Q: The target is a bacterial antitoxin: MSDKLPMILSTLEDIIFSLELIAKRFESIHSSDDFLADENGLEKLDSISMRLVAVGEGFKNIDKLTDKKLLIQYPSIDWKGVKGIRDILSHHYFDLDAETIFSICDNYLNELLLVAKQINKNFAHEYEDNTQ

The starting minibinder is: SWSELAEQLEDFIDFDQMLRALGEDPTGSLAPGITVEERIAKLRSAQKRFRPYRKRLLAARRRR

Predicted structure:
């Protein structure tokens, strides 16, 4: 494997950290209205949106580091869409669609986190084999 | 799908940009000194105004 393996693992760990932070921030949000109910809800909307940008950027970096050969092995995830979320949110920080952000968190976040952990686990084993 | 969610985010932004071209500031992003409460009120209003357009856009996409 390449000398890029430590960077790939670090990026995957950062992605997982960000996804777990989103899940933690979302724990008290039960509808899109909760994001817009008060200042605490709005802070969570802003924080989650910023972390989704970081997640999408992380996966774009994984594609760059792996010459787009890693993420295609996990086709249950719509990677084009995940990276597209980053592109949209990074240019429109103040124009937040609470209903769509809620849908992301409620319906799609858990699967992405599980897949990110699976990629990290599989890649960590490959890395250890190559460093012996 | 994540691509459908990305389309939905972009639809909201397009709606916001259209209203700005007509002289509105529906999300409050152009208002210096806006309070948190004012921003919340604007975002709630923008979301409610967009909901019927979202439903029509999603229905049209299912017919394709």
């Amino acid at each position: 494997m390449s000398d890029k393996l430590p960077m790939i693992l670090s990026t995957l760990e950062d992605i997982i950290f960000s996804l777990e932070l989103i899940a933690k921030r979302f724990e008290s949000i039960h509808s899109s209205d909760d994001f817009l109910a008060d200042e605490n809800g709005l802070e969570k909307l802003d924080s989650i949106s910023m972390r989704l940008v970081a997640v999408g950027e992380g996966f774009k970096n994984i594609d760059k580091l792996t010459d787009k050969k890693l993420l295609i092995q996990y086709p249950s995830i719509d990677w084009k869409g995940v990276k597209g979320i980053r592109d949209i949110l990074s240019h429109h920080y103040f124009d937040l669609d609470a209903e769509t952000i809620f849908s992301i968190c409620d319906n799609y976040l858990n699967e992405l986190l599980l897949v990110a952990k699976q990629i990290n686990k599989n890649f960590a084993h490959e890395y250890e084999d190559n460093t012996q | 799908s994540w691509s459908e969610l990305a389309e939905q985010l972009e639809d909201f932004i397009d709606f916001d940009q259209m209203l700005r071209a007509l002289g509105e500031d529906p999300t409050g992003s152009l208002a210096p000194g806006i309070t948190v409460e004012e921003r919340i009120a604007k975002l709630r209003s923008a979301q409610k105004r967009f909901r019927p357009y979202r439903k029509r856009l999603l229905a049209a996409r299912r017919r394709r």

A: All structures and binding outcomes discussed here are computed, not measured.

Q: Binder I13, in the first helix, rests against the target's H92. What does I13V do?

A: Predicted affinity is about the same, and the starting design remains the parent. Valine still reaches H92, so isoleucine's extra carbon seems dispensable.

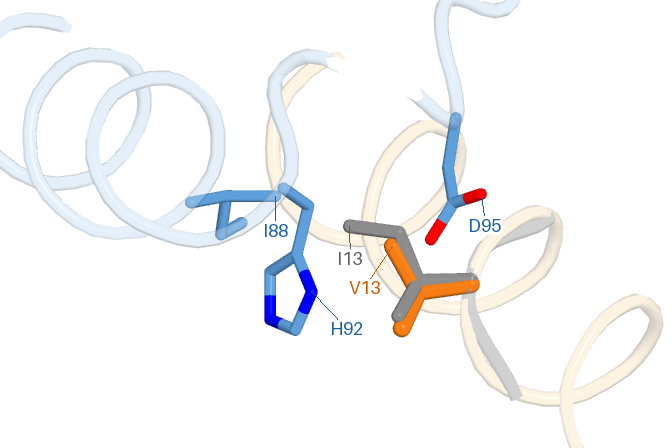
I13V beside target I88, H92 and D95, with the old side chain gray, the new one orange and target residues blue. These views use one predicted model apiece and draw its polar contacts as dashes; a bond that most other predictions lack is treated as absent in the text.

Q: What about A6N, S29R and R39W together? A6 touches target I85, loop residue S29 grazes target F94 and D95, and second-helix R39 meets target L42 and salt-bridges D46.

A: Predicted binding is far weaker. The mutant has no reliable modelled placement. Tryptophan cannot keep the salt bridge, but any of the replacements could be responsible.

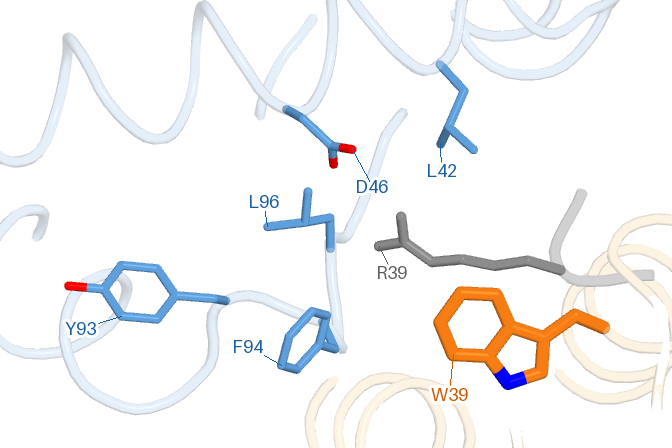
R39W overlaid on the parent's pose, near target L42, D46, Y93, F94 and L96.

Q: Binder D16 sits close to the target's D95, another negative charge. How does D16N fare?

A: Predicted affinity rises, and this mutant becomes the parent. N16 hydrogen-bonds to D95, probably turning repulsion into attraction with little change in size.

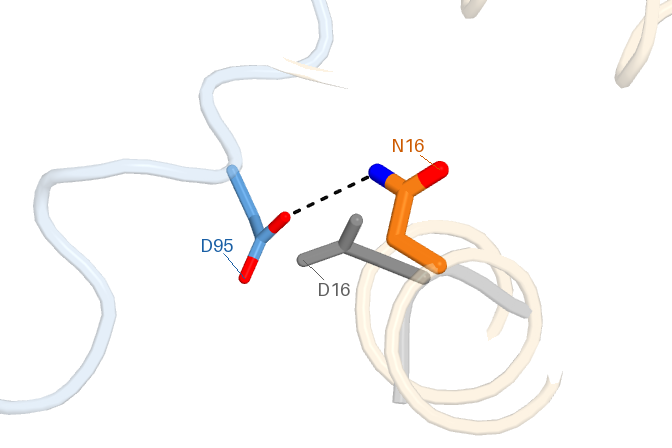
D16N beside target D95.

Q: And E10D, F12I and I40V? E10 skims target I88, F12 lies across target D95, L96 and D97, and I40 contacts target L36 and D38.

A: Predicted affinity falls sharply. D10 meets I88 and V40 touches target L36 and L42, while I12 retains only D97. Losing the broad aromatic ring may matter, though its effect is not isolated.

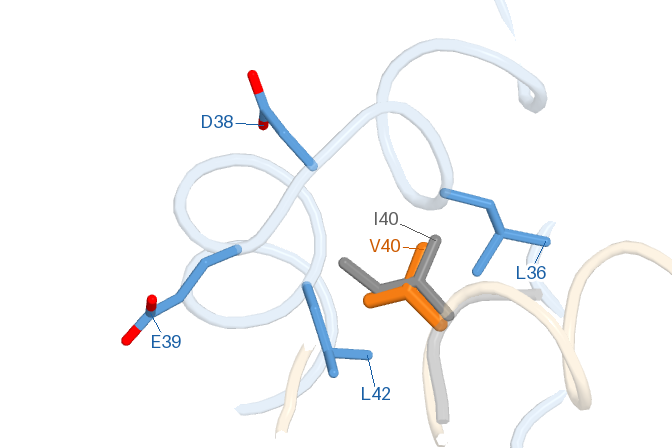
I40V among target L36, D38, E39 and L42.

Q: What follows from A6L, F12Y and R44Y? A6 scarcely reaches target G81, I85 and I88, F12 covers target D95 through D97, and R44 hydrogen-bonds to the backbone of target L36.

A: Predicted binding hardly changes, so the parent stays. L6 settles against target G81, G84, I85 and I88, Y12 keeps the ring's contacts, and Y44 trades the hydrogen bond for contact with target D33. Gains and losses may cancel.

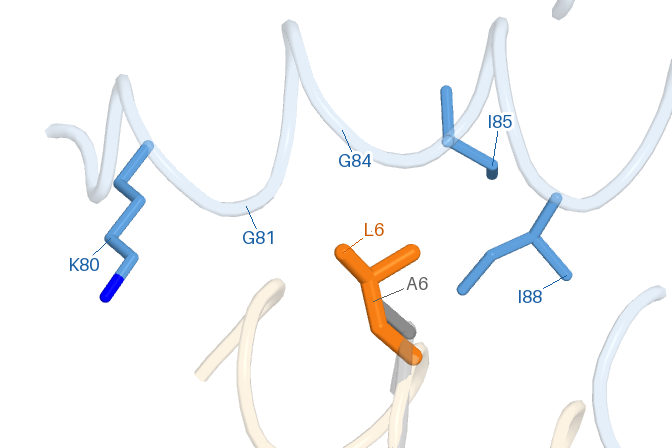
A6L near target K80, G81, G84, I85 and I88.

Q: Binder L5 leans on target T100, I104 and Y108. What happens with L5A?

A: Predicted affinity holds level, and leucine stays. Alanine keeps only I104, suggesting that the other contacts contribute little.

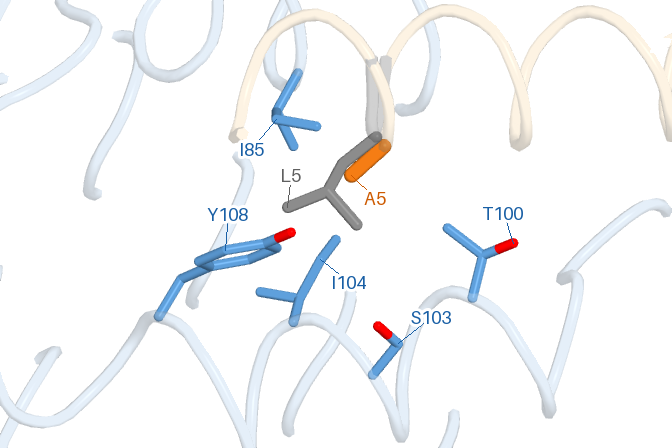
L5A with target I85, T100, S103, I104 and Y108.

Q: How about A6Q, I13L and Q47W? A6 lies near target I85, I13 touches target H92 and D95, and second-helix Q47 contacts target E99 and hydrogen-bonds to D97 and A98's backbone.

A: Predicted binding is weaker. Q6 meets target G84 and L13 keeps its neighbours, while W47 rests on D97 and E99 without those hydrogen bonds. That may contribute, but the replacements' effects are not separated.

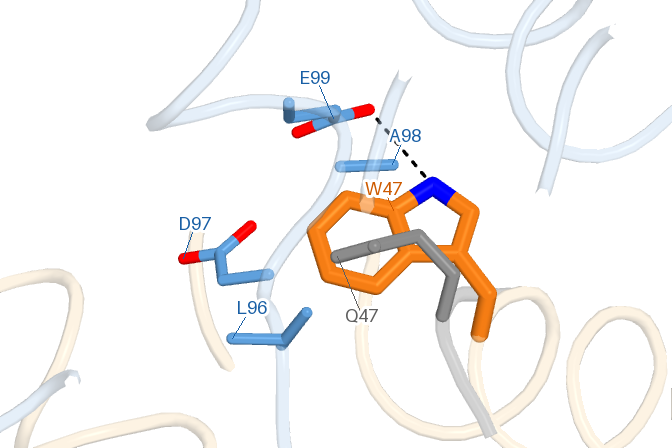
Q47W beside target L96, D97, A98 and E99.

Q: With binder I13 against target H92 and D95, what does I13H do?

A: Predicted binding stays similar, and isoleucine is kept. Histidine hydrogen-bonds to both residues, perhaps only repaying the cost of taking polar groups out of water.

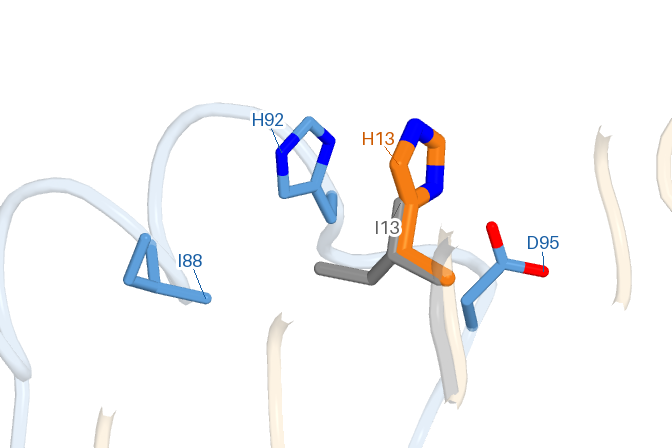
I13H near target I88, H92 and D95.

Q: And Q8R, E10Q and I13V? Q8 contacts target T100, E10 brushes target I88, and I13 meets target H92 and D95.

A: Predicted binding is stronger, making this mutant the parent. R8 salt-bridges target D97 and E99 and hydrogen-bonds to T100, Q10 rests on I88, and V13 keeps its contacts. Since I13V alone is neutral in the starting design, the gain probably comes from the other replacements, which make the binder less negative opposite an acidic surface.

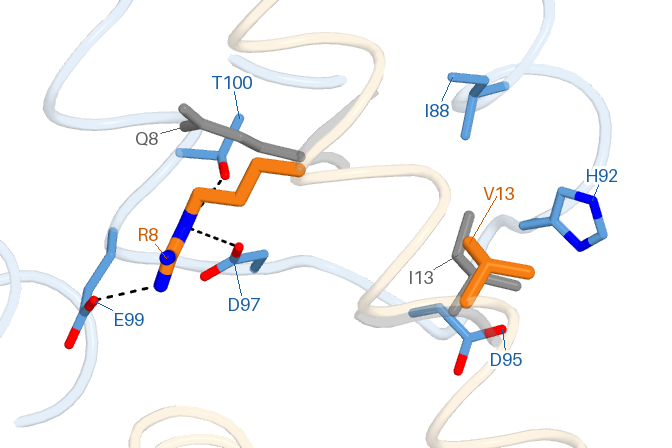
I13V and Q8R with target I88, H92, D95, D97, E99 and T100.

Q: Binder R51, in the second helix, salt-bridges target E99. What about R51M?

A: Predicted affinity barely moves, and the parent stays. Methionine only grazes E99, so this bridge appears expendable, perhaps because binder R8 also pairs there.

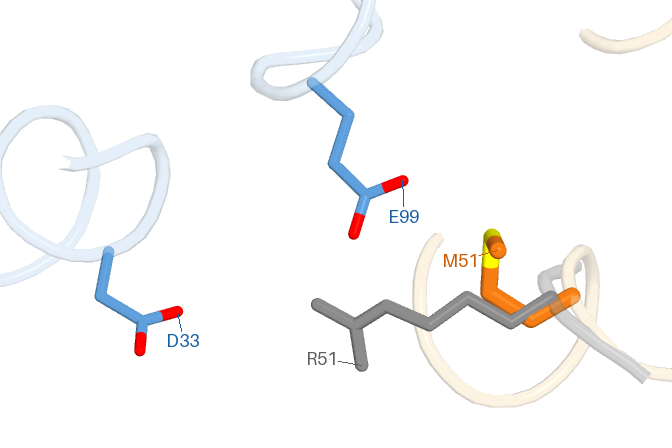
R51M near target D33 and E99.

Q: How does L5A fare in this parent, where L5 touches target T100, S103, I104 and Y108?

A: Again predicted binding is steady, and leucine remains. A5 keeps only I104, while binder L9 regains target I85 and T100, possibly compensating.

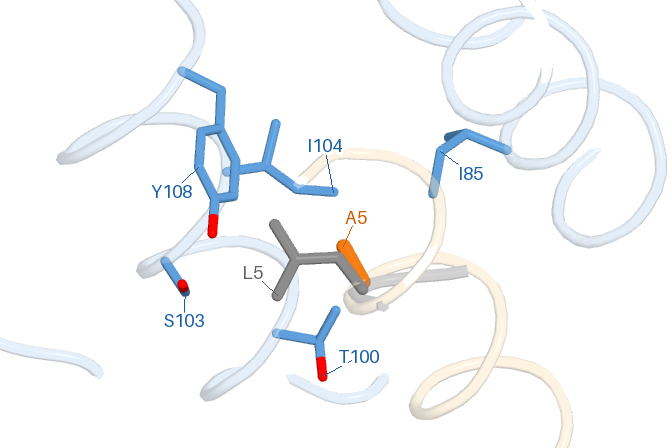
L5A among target I85, T100, S103, I104 and Y108.

Q: Binder S1 makes a backbone hydrogen bond to target Y108. What does S1H change?

A: Predicted affinity is essentially unchanged, so serine stays. The bond persists, presumably because it needs no particular side chain.

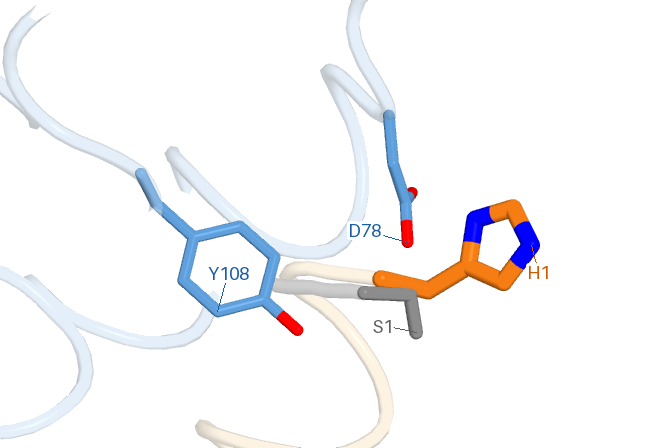
S1H beside target D78 and Y108.

Q: And Q10R, where glutamine rests on target I88?

A: Predicted binding roughly matches the parent's, and glutamine is retained. Arginine also lies against I88 and gains no salt bridge, which may explain the tie.

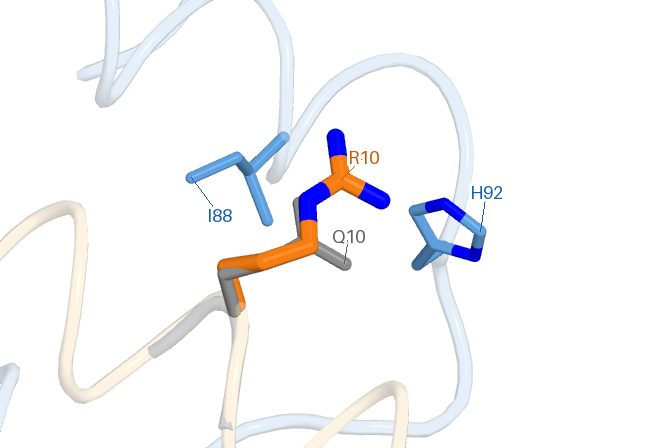
Q10R near target I88 and H92.

Q: What about R8H, N16P and Q47Y? R8 bridges target D97 and E99, N16 hydrogen-bonds to target D95, and Q47 to D97.

A: Predicted affinity falls steeply. H8 merely touches target T100, P16 has no stable contact, and Y47 bonds to E99 instead. Lost polar pairings and proline's tendency to disrupt helices could both contribute.

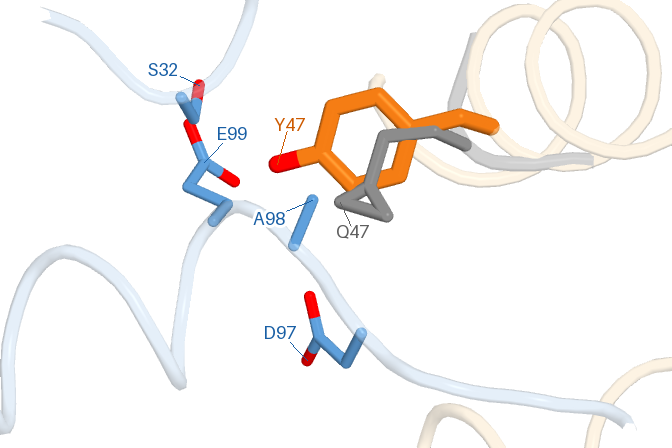
Q47Y with target S32, D97, A98 and E99.

Q: How do L5E, T27I and R39L fare? L5 nestles by target I104 and Y108, loop residue T27 hydrogen-bonds to the backbone of target F94, and R39 bridges target D46.

A: Predicted binding is much weaker. E5 hydrogen-bonds to target S103 but puts charge against I104 and Y108, I27 loses its hydrogen bond, and L39 retains only target L42. Each could be costly.

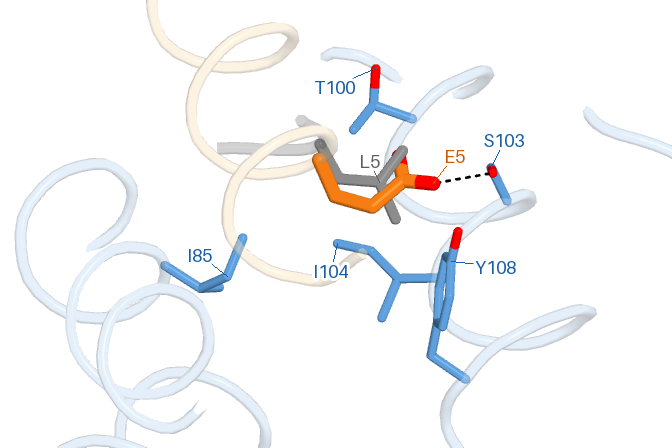
L5E among target I85, T100, S103, I104 and Y108.

Q: And S1T, R8D and N16E? S1 bonds to target Y108, R8 pairs with target D97 and E99, and N16 with target D95.

A: Predicted affinity falls. T1 keeps its bond and touches target D78, but D8 loses the salt bridges and E16 brings negative charge back beside D95. Charge mismatch is the likely cause.

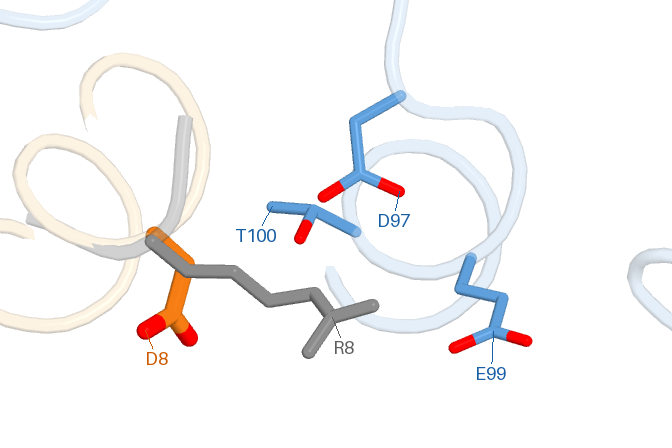
R8D near target D97, E99 and T100.

Q: Which design ranks highest?

A: The one carrying Q8R, E10Q, I13V and D16N, with far stronger predicted binding than the start: SWSELAERLQDFVDFNQMLRALGEDPTGSLAPGITVEERIAKLRSAQKRFRPYRKRLLAARRRR

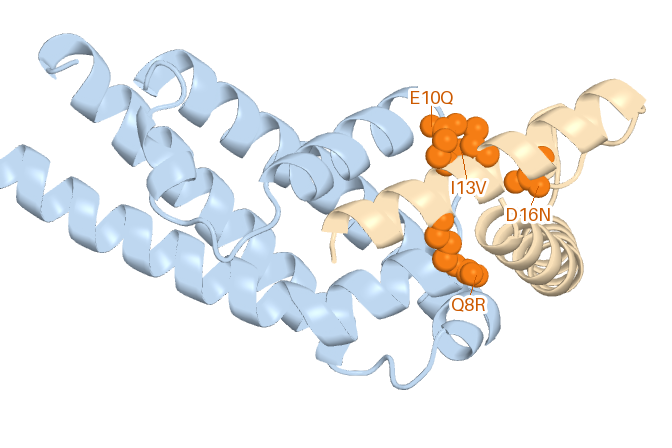
The final complex, with the target pale blue, the binder pale orange and side chains differing from the start as orange spheres.

Q: What does this target want from a binder?

A: The predictions favor complementing its acidic D95, D97 and E99, most clearly with a neutral amide at binder position 16. Combined mutants also point to arginine at 8, an aromatic ring at 12, glutamine at 47, and arginine at 39 opposite target D46. Binder W2, among target V82, I104, Y108 and L112, and binder R20, paired with D95, look important but are never varied. Binder positions 1, 10, 13 and 51 tolerate some change, and 5 accepts alanine. The predictions argue against acids at 8 or 16 and, less certainly, against an acid at 5 or proline within the first helix.